The binder covers a largely hydrophobic patch on a hydrolase from Comamonadaceae. Aromatic and leucine side chains, mostly on helices, line this surface, and a loop carrying prolines and charged residues borders it.

Target sequence: MLNTDRDSPLLFLDLDDVLCLNRPYGGRHLQLTPRPPDLYQRIWSVPAIEALQQVLREARPQVVLTTSWLSFLDLAAARQLFELTGLAQLSQALHPDGEAPQLRGQTRLEAIDAWLRRHAWTGKYAIIDDLLSGTGLRRSRHEKSGRLVLCEVDVGLSQVHVPQLLKALTS

Starting minibinder, 85 residues: SKLTKEEREKNRAIILIFFYGVLKFIAQEFGSPTQEDIEKIMAEFAKMSSKQQKKMLRDLIKELKKLGGDPEAIRILESLVDMVD

The two are predicted to dock like this:
Amino acid sequence: MLNTDRDSPLLFLDLDDVLCLNRPYGGRHLQLTPRPPDLYQRIWSVPAIEALQQVLREARPQVVLTTSWLSFLDLAAARQLFELTGLAQLSQALHPDGEAPQLRGQTRLEAIDAWLRRHAWTGKYAIIDDLLSGTGLRRSRHEKSGRLVLCEVDVGLSQVHVPQLLKALTS
Amino acid sequence: SKLTKEEREKNRAIILIFFYGVLKFIAQEFGSPTQEDIEKIMAEFAKMSSKQQKKMLRDLIKELKKLGGDPEAIRILESLVDMVD
């Protein structure tokens, strides 16, 4: 079931260094050799998935992906990937316009602001990104209003971030 | 590999999803292959042995590096080589 309720909050969601700490993309572990052969079988961080699923369950947001994976996967492929890998709840939470594309030369902040402007969004929202890919988000109006979570590289999302996310998504 | 049958099948599906995505990206970047060619490439890739799949991916990586292809597309392909069992 797609979440199209304009009263539902938005969750802008990155994947690398948020949900995924391993290959195929985005991890600093490419610089380490040898890579463990089972990294791709464990695509998602368990703590991150548990935290995300709690947020999805409790706040029931509409999810907009901000990941660089969107250069290679359209939304249908992303849904398929999520369903194959145990994230069916995320697949079903995707907004119908569930991509915030980052054009060449844009910061992540600019991509998110373009989405919000395009939809004239005045509702509740939160942003989950990481310290490296989340360009422009530190010291932004989103951070100042308590709507931003920036995950540490190689640590990702966890239960420590859930209270702030739920507060942003419900107030 | 120490993967169960179910894990191997999921791994294979993930490989196909990303490989298809990279081929579409290459088509947009370079004007080829066509969508019809992409479908043929994917069908052939799916039938290949692991050794053949790795060789195809490595050959594509070599060509993209030569052509100055997108670094992230190359990194994805390199990850796919490692995922092929």

Every structure and outcome here is a computed prediction, not a laboratory measurement. Each step makes substitutions in the working design, the best binder so far.

## Step 1: K10Q+I17L+E72T

How does K10Q+I17L+E72T fare against the starting design? It is predicted to fare far worse.

On binder helix 1, Q10 rests against target Y40 and L84, while L17 trades target Q80 for I43 and W69. On helix 4, T72 loses the glutamate's hydrogen bond to target Y25 and its packing against F72. The binder docks differently, and no single substitution can be blamed.

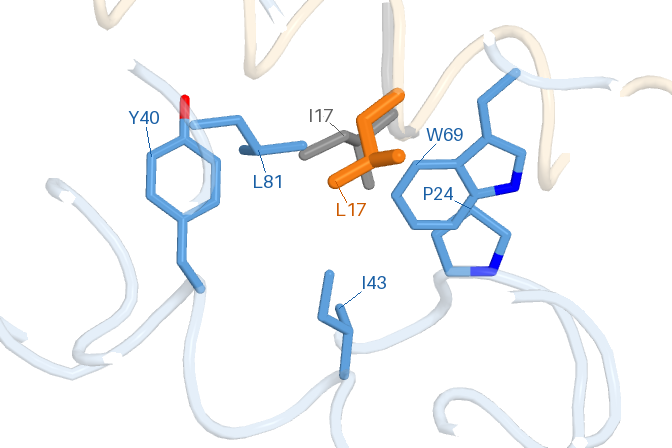
I17L near target Y40, I43, W69 and L81, with the old side chain overlaid in gray, the new one orange and target residues blue. The close-ups each come from a single predicted structure, whose polar contacts are dashed; the description keeps to bonds found in a majority of the models.

## Step 2: L3I+I14M+E72D

What happens to binding with L3I+I14M+E72D? Predicted binding weakens.

The binder's loop residue 3 lets go of target Q41. On helix 1, M14 exchanges target L81 and T85 for Y40, and the shorter D72 only grazes target Q31. The pose changes too, so these differences may reflect the whole binder moving.

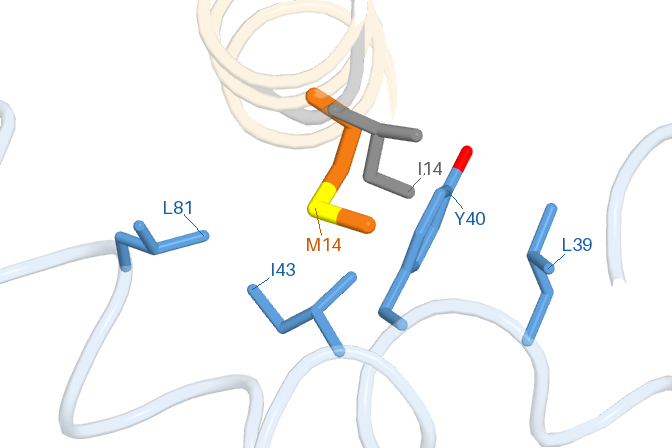
I14M overlaid near target L39, Y40, I43 and L81.

## Step 3: I17E+F18M+S79A

Following I17E+F18M+S79A, how does the binder compare? It is predicted to bind far worse.

No reliable pose emerges. Previously, binder I17 and F18 both touched target L81, F18 also met P24, W69 and L73, and binder S79 hydrogen-bonded to the target's P24 backbone. Adding charge beside a hydrophobic patch while removing a ring and a hydroxyl could all contribute.

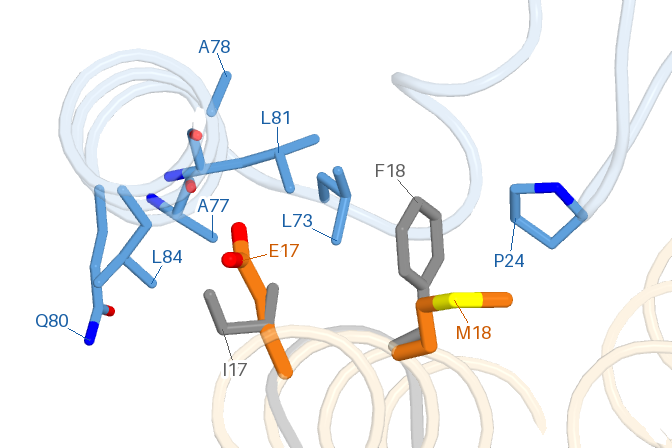
F18M and I17E laid onto the earlier pose, near target P24, L73, Q80 and L81.

## Step 4: E72V

Is the E72V variant a stronger binder or a weaker one? A weaker one, by prediction.

Valine still touches target F72 but cannot hydrogen-bond to target Y25. The binder shifts, separating its F18 from target P24 and breaking its D82 salt bridge to target R35. The glutamate may help hold this pose.

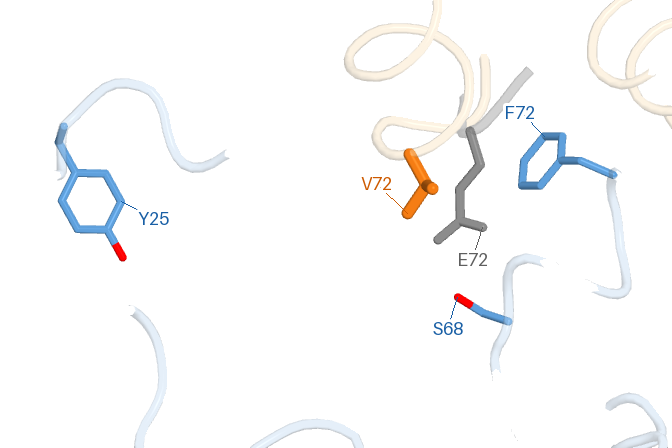
E72V beside target Y25, S68 and F72.

## Step 5: A13V+V22D+E72S

Were the binder to carry A13V+V22D+E72S, how would it fare? Far worse, the prediction suggests.

The variant cannot be placed with confidence. Binder A13 had touched target L84, and binder V22 and E72 both lay against target F72. Putting aspartate against that ring is plausibly costly, though it is not tested alone. The starting design remains the working design.

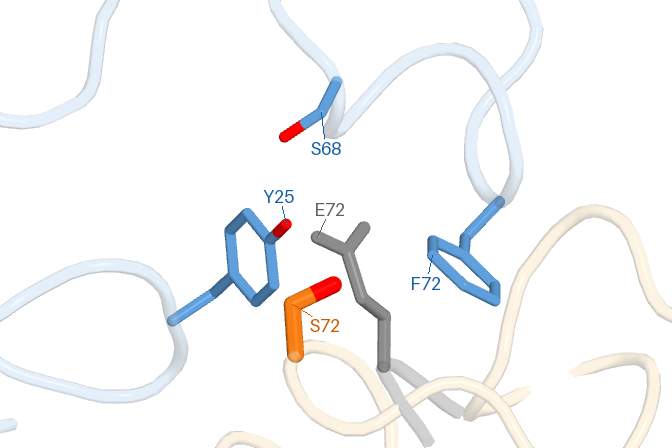
E72S laid onto the earlier pose, beside target Y25, S68 and F72.

## Step 6: M56F

Is M56F better, worse or a tie? Better, as modelled.

Position 56, on binder helix 3, makes no lasting target contact before or after. The pose shifts: binder M83 meets target L30, while binder F18 leaves target P24 and binder D82 loses its salt bridge to target R35. These contacts do not explain the gain, which might come from packing within the binder. M56F is carried forward.

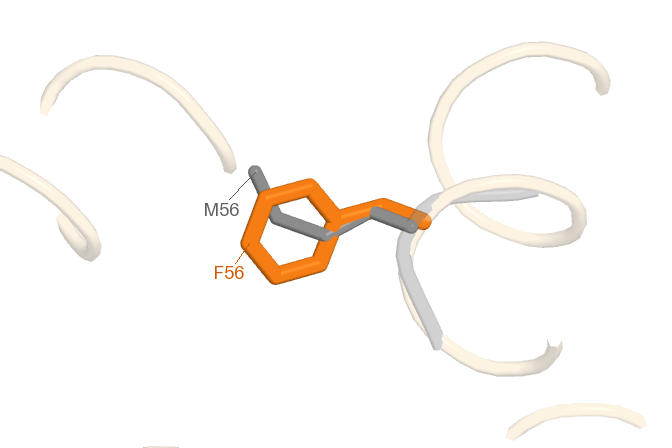
M56F in overlay, with no target residue near enough to draw.

## Step 7: F18W

How does F18W fare against the working design? It is predicted to fare better.

Tryptophan keeps the contacts with target W69, L73 and L81, adds F72 and hydrogen-bonds to Y40. Its larger ring and NH donor probably suit this aromatic hollow. As the pose adjusts, binder N11 hydrogen-bonds to target Q41 and the P37 backbone, binder L3 reaches target D38, and binder M83 leaves target L30. F18W is kept.

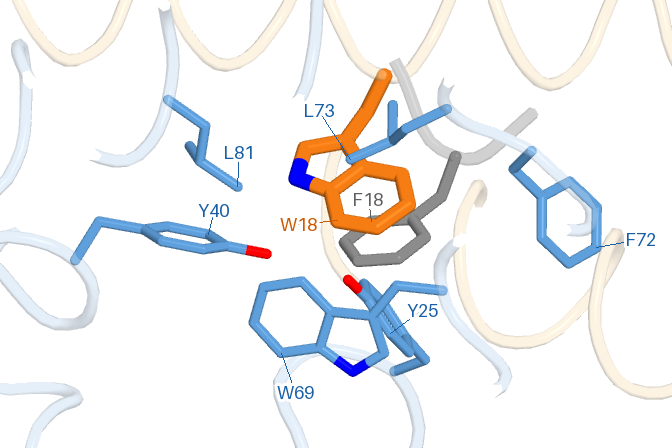
F18W among target Y40, W69, F72, L73 and L81.

## Step 8: I17K+A73I+M83Y

What does I17K+A73I+M83Y do to binding? Predicted binding becomes much weaker.

In the working design, I17, A73 and M83 touch target Q80, F72 and Y40, respectively. The variant has no dependable pose, so the new charge on helix 1 and added bulk on helix 4 are only possible causes.

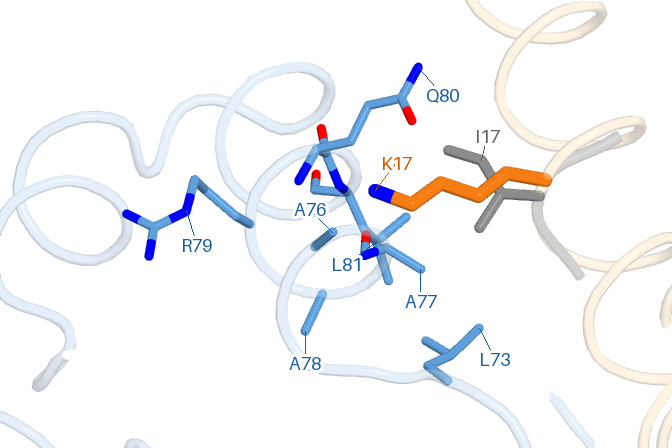
I17K laid onto the earlier pose, near target L73, A77, Q80 and L81.

## Step 9: W18M

After W18M, how does the binder compare? It is expected to bind far worse.

Methionine holds none of the tryptophan's target contacts. The binder shifts, losing its N11 hydrogen bonds and its V22 contact with target F72. Hydrophobicity alone seems insufficient here: a flexible chain lacks both the broad ring and the donor for target Y40.

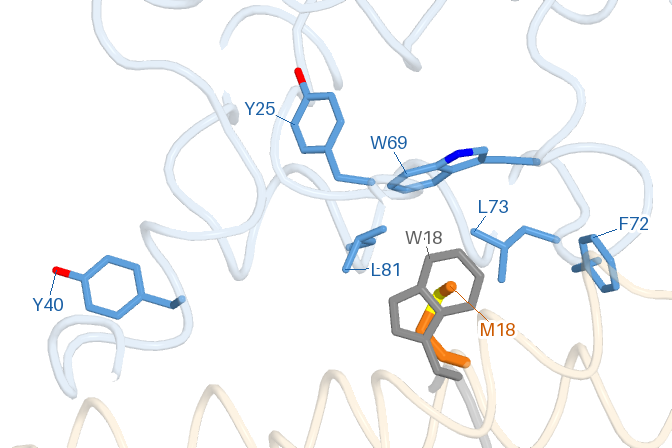
W18M among target Y40, W69, F72, L73 and L81.

## Step 10: S79D

Does S79D make a stronger binder or a weaker one? Neither, as predicted binding is about the same.

On helix 4, serine only brushes target R35, whereas aspartate forms a salt bridge with it. The cost of stripping water from the charges may offset their attraction. The working design stays unchanged.

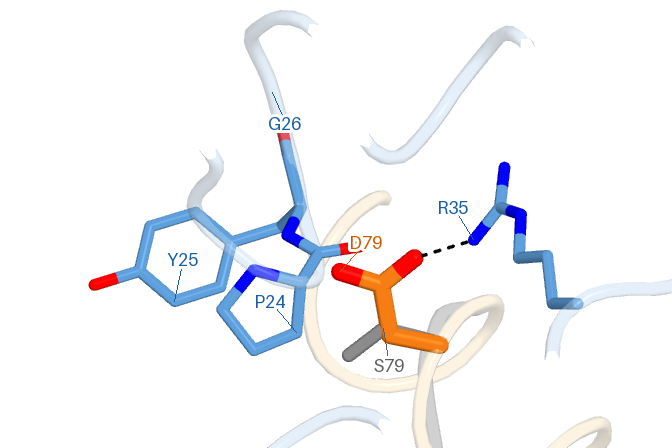
S79D near target P24, Y25, G26 and R35.

## Step 11: E72D+S79D+D82A

If the binder carried E72D+S79D+D82A, how would it fare? Better, according to the prediction.

Binder D72 keeps contact with target F72, and D79 pairs with target R35 while touching L39. Binder A82 gives up a salt bridge to that arginine but still lies against it. Moving the charge along helix 4 may suit the arginine better. Since S79D alone ties, the gain seems to need at least one of its companions. All three are carried forward.

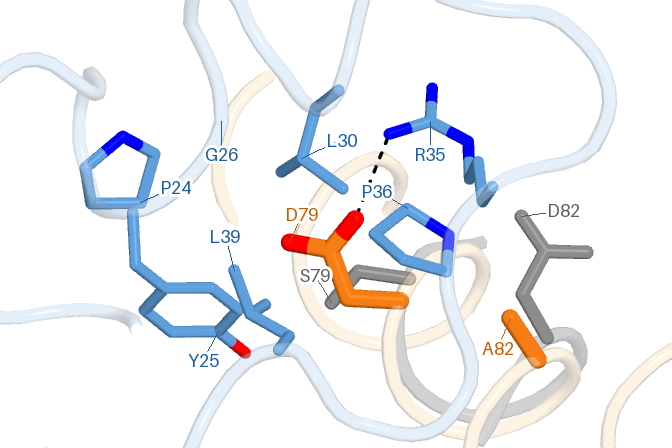
S79D and D82A near target L30, R35, P36 and L39.

## Step 12: K10I

Does K10I come out better, worse or level? Far worse, as computed.

The helix 1 lysine only skims target L84, while isoleucine nestles against target Y40, L81 and L84. However, the binder docks differently, so this extra local packing may come at the expense of a better overall arrangement.

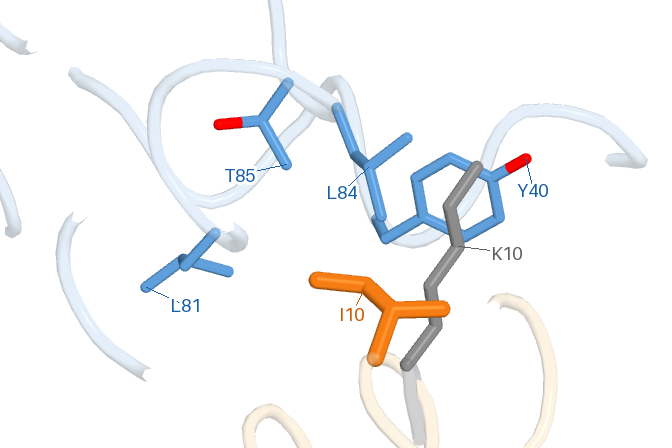
K10I overlaid near target Y40, L81, L84 and T85.

## Step 13: L3Q+D72L+M83K

How does L3Q+D72L+M83K fare? It is predicted to fare far worse.

Binder L72 still touches target F72, but Q3 and K83 lose target D38 and Y40, respectively. The pose shifts, breaking hydrogen bonds from binder N11 and W18 to the target's P37 backbone and Y40. The polar replacements may loosen the interface edges, although their effects are not separated.

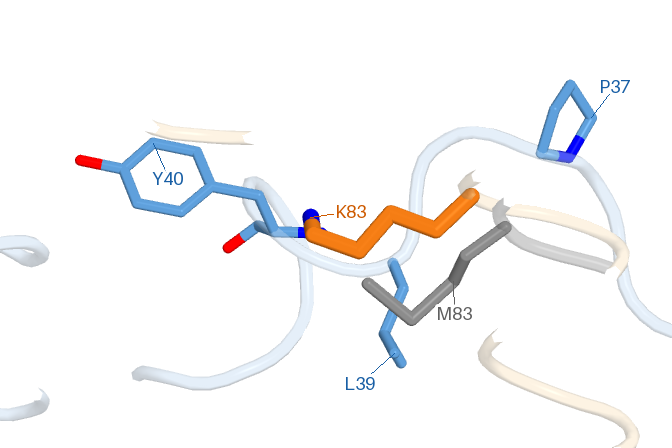
M83K near target P37, L39 and Y40.

## Step 14: I17V

What happens with I17V? Predicted binding is roughly unchanged.

Valine keeps target Q80 and adds A77, while binder V22 loses target F72. A slightly smaller branched side chain appears tolerable, but the working design retains isoleucine.

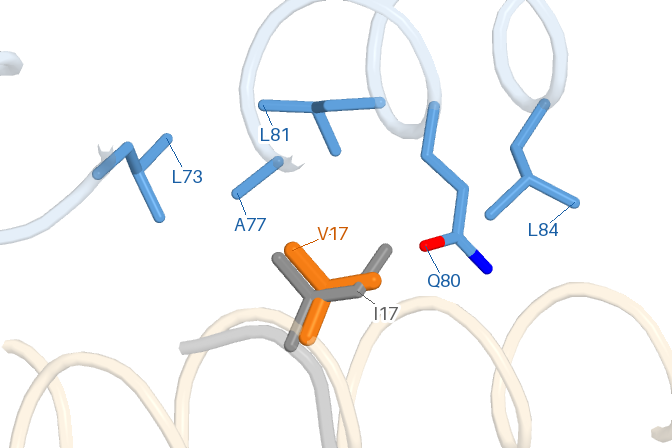
I17V near target A77, Q80 and L81.

## Step 15: I17P

Following I17P, how does the binder compare? It is modelled to bind far worse.

Proline leaves target Q80 and scarcely reaches L73 and A77. The binder shifts, and its L3, W18 and F25 lose, respectively, the contact with target D38, the hydrogen bond to Y40 and the contact with S71. Lacking a backbone NH, proline probably distorts helix 1 beside the tryptophan.

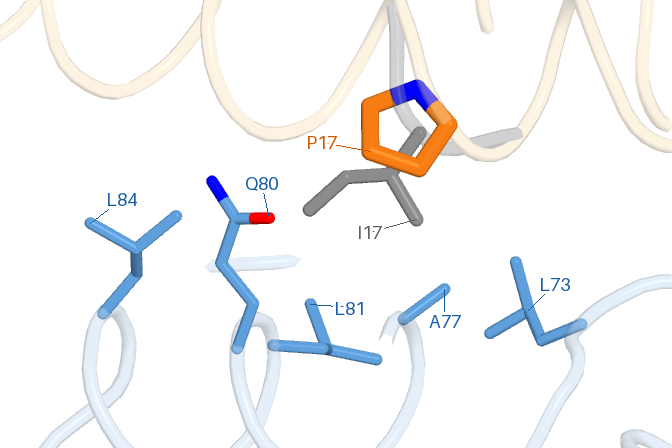
I17P near target L73, A77 and Q80.

## What the target wants

The best design carries F18W+M56F+E72D+S79D+D82A and is predicted to bind far better than the start, with a confidently modelled interface.

Final sequence: SKLTKEEREKNRAIILIWFYGVLKFIAQEFGSPTQEDIEKIMAEFAKMSSKQQKKFLRDLIKELKKLGGDPDAIRILEDLVAMVD

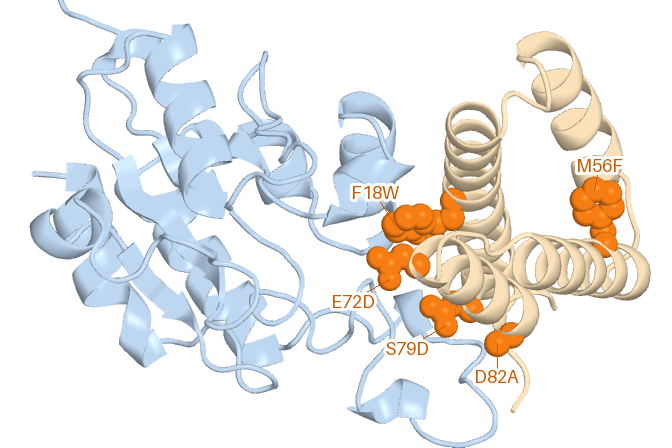
The final complex, with the target pale blue, the binder pale orange and side chains that differ from the start as orange spheres.

On binder helix 1, the predictions favor tryptophan at 18, set among target W69, F72, L73 and L81 and hydrogen-bonded to Y40. Around it belong nonpolar side chains at binder positions 13, 14, 22 and 25, isoleucine or valine at 17, and a hydrogen-bonding asparagine at 11.

On helix 4, the favored design places D72, A73 and I76 against target F72 and M83 against target Y40. Its acidic E78 and D79 pair with target R35, with a small alanine at 82. Phenylalanine at binder position 56 helps without steady target contact.

The predictions argue against proline at binder position 17, methionine at 18, isoleucine at 10 and valine at 72. New charges at 17, 22 and 83 also look risky, though they appear only in combinations. An added contact is worth judging by what happens to the rest of the interface.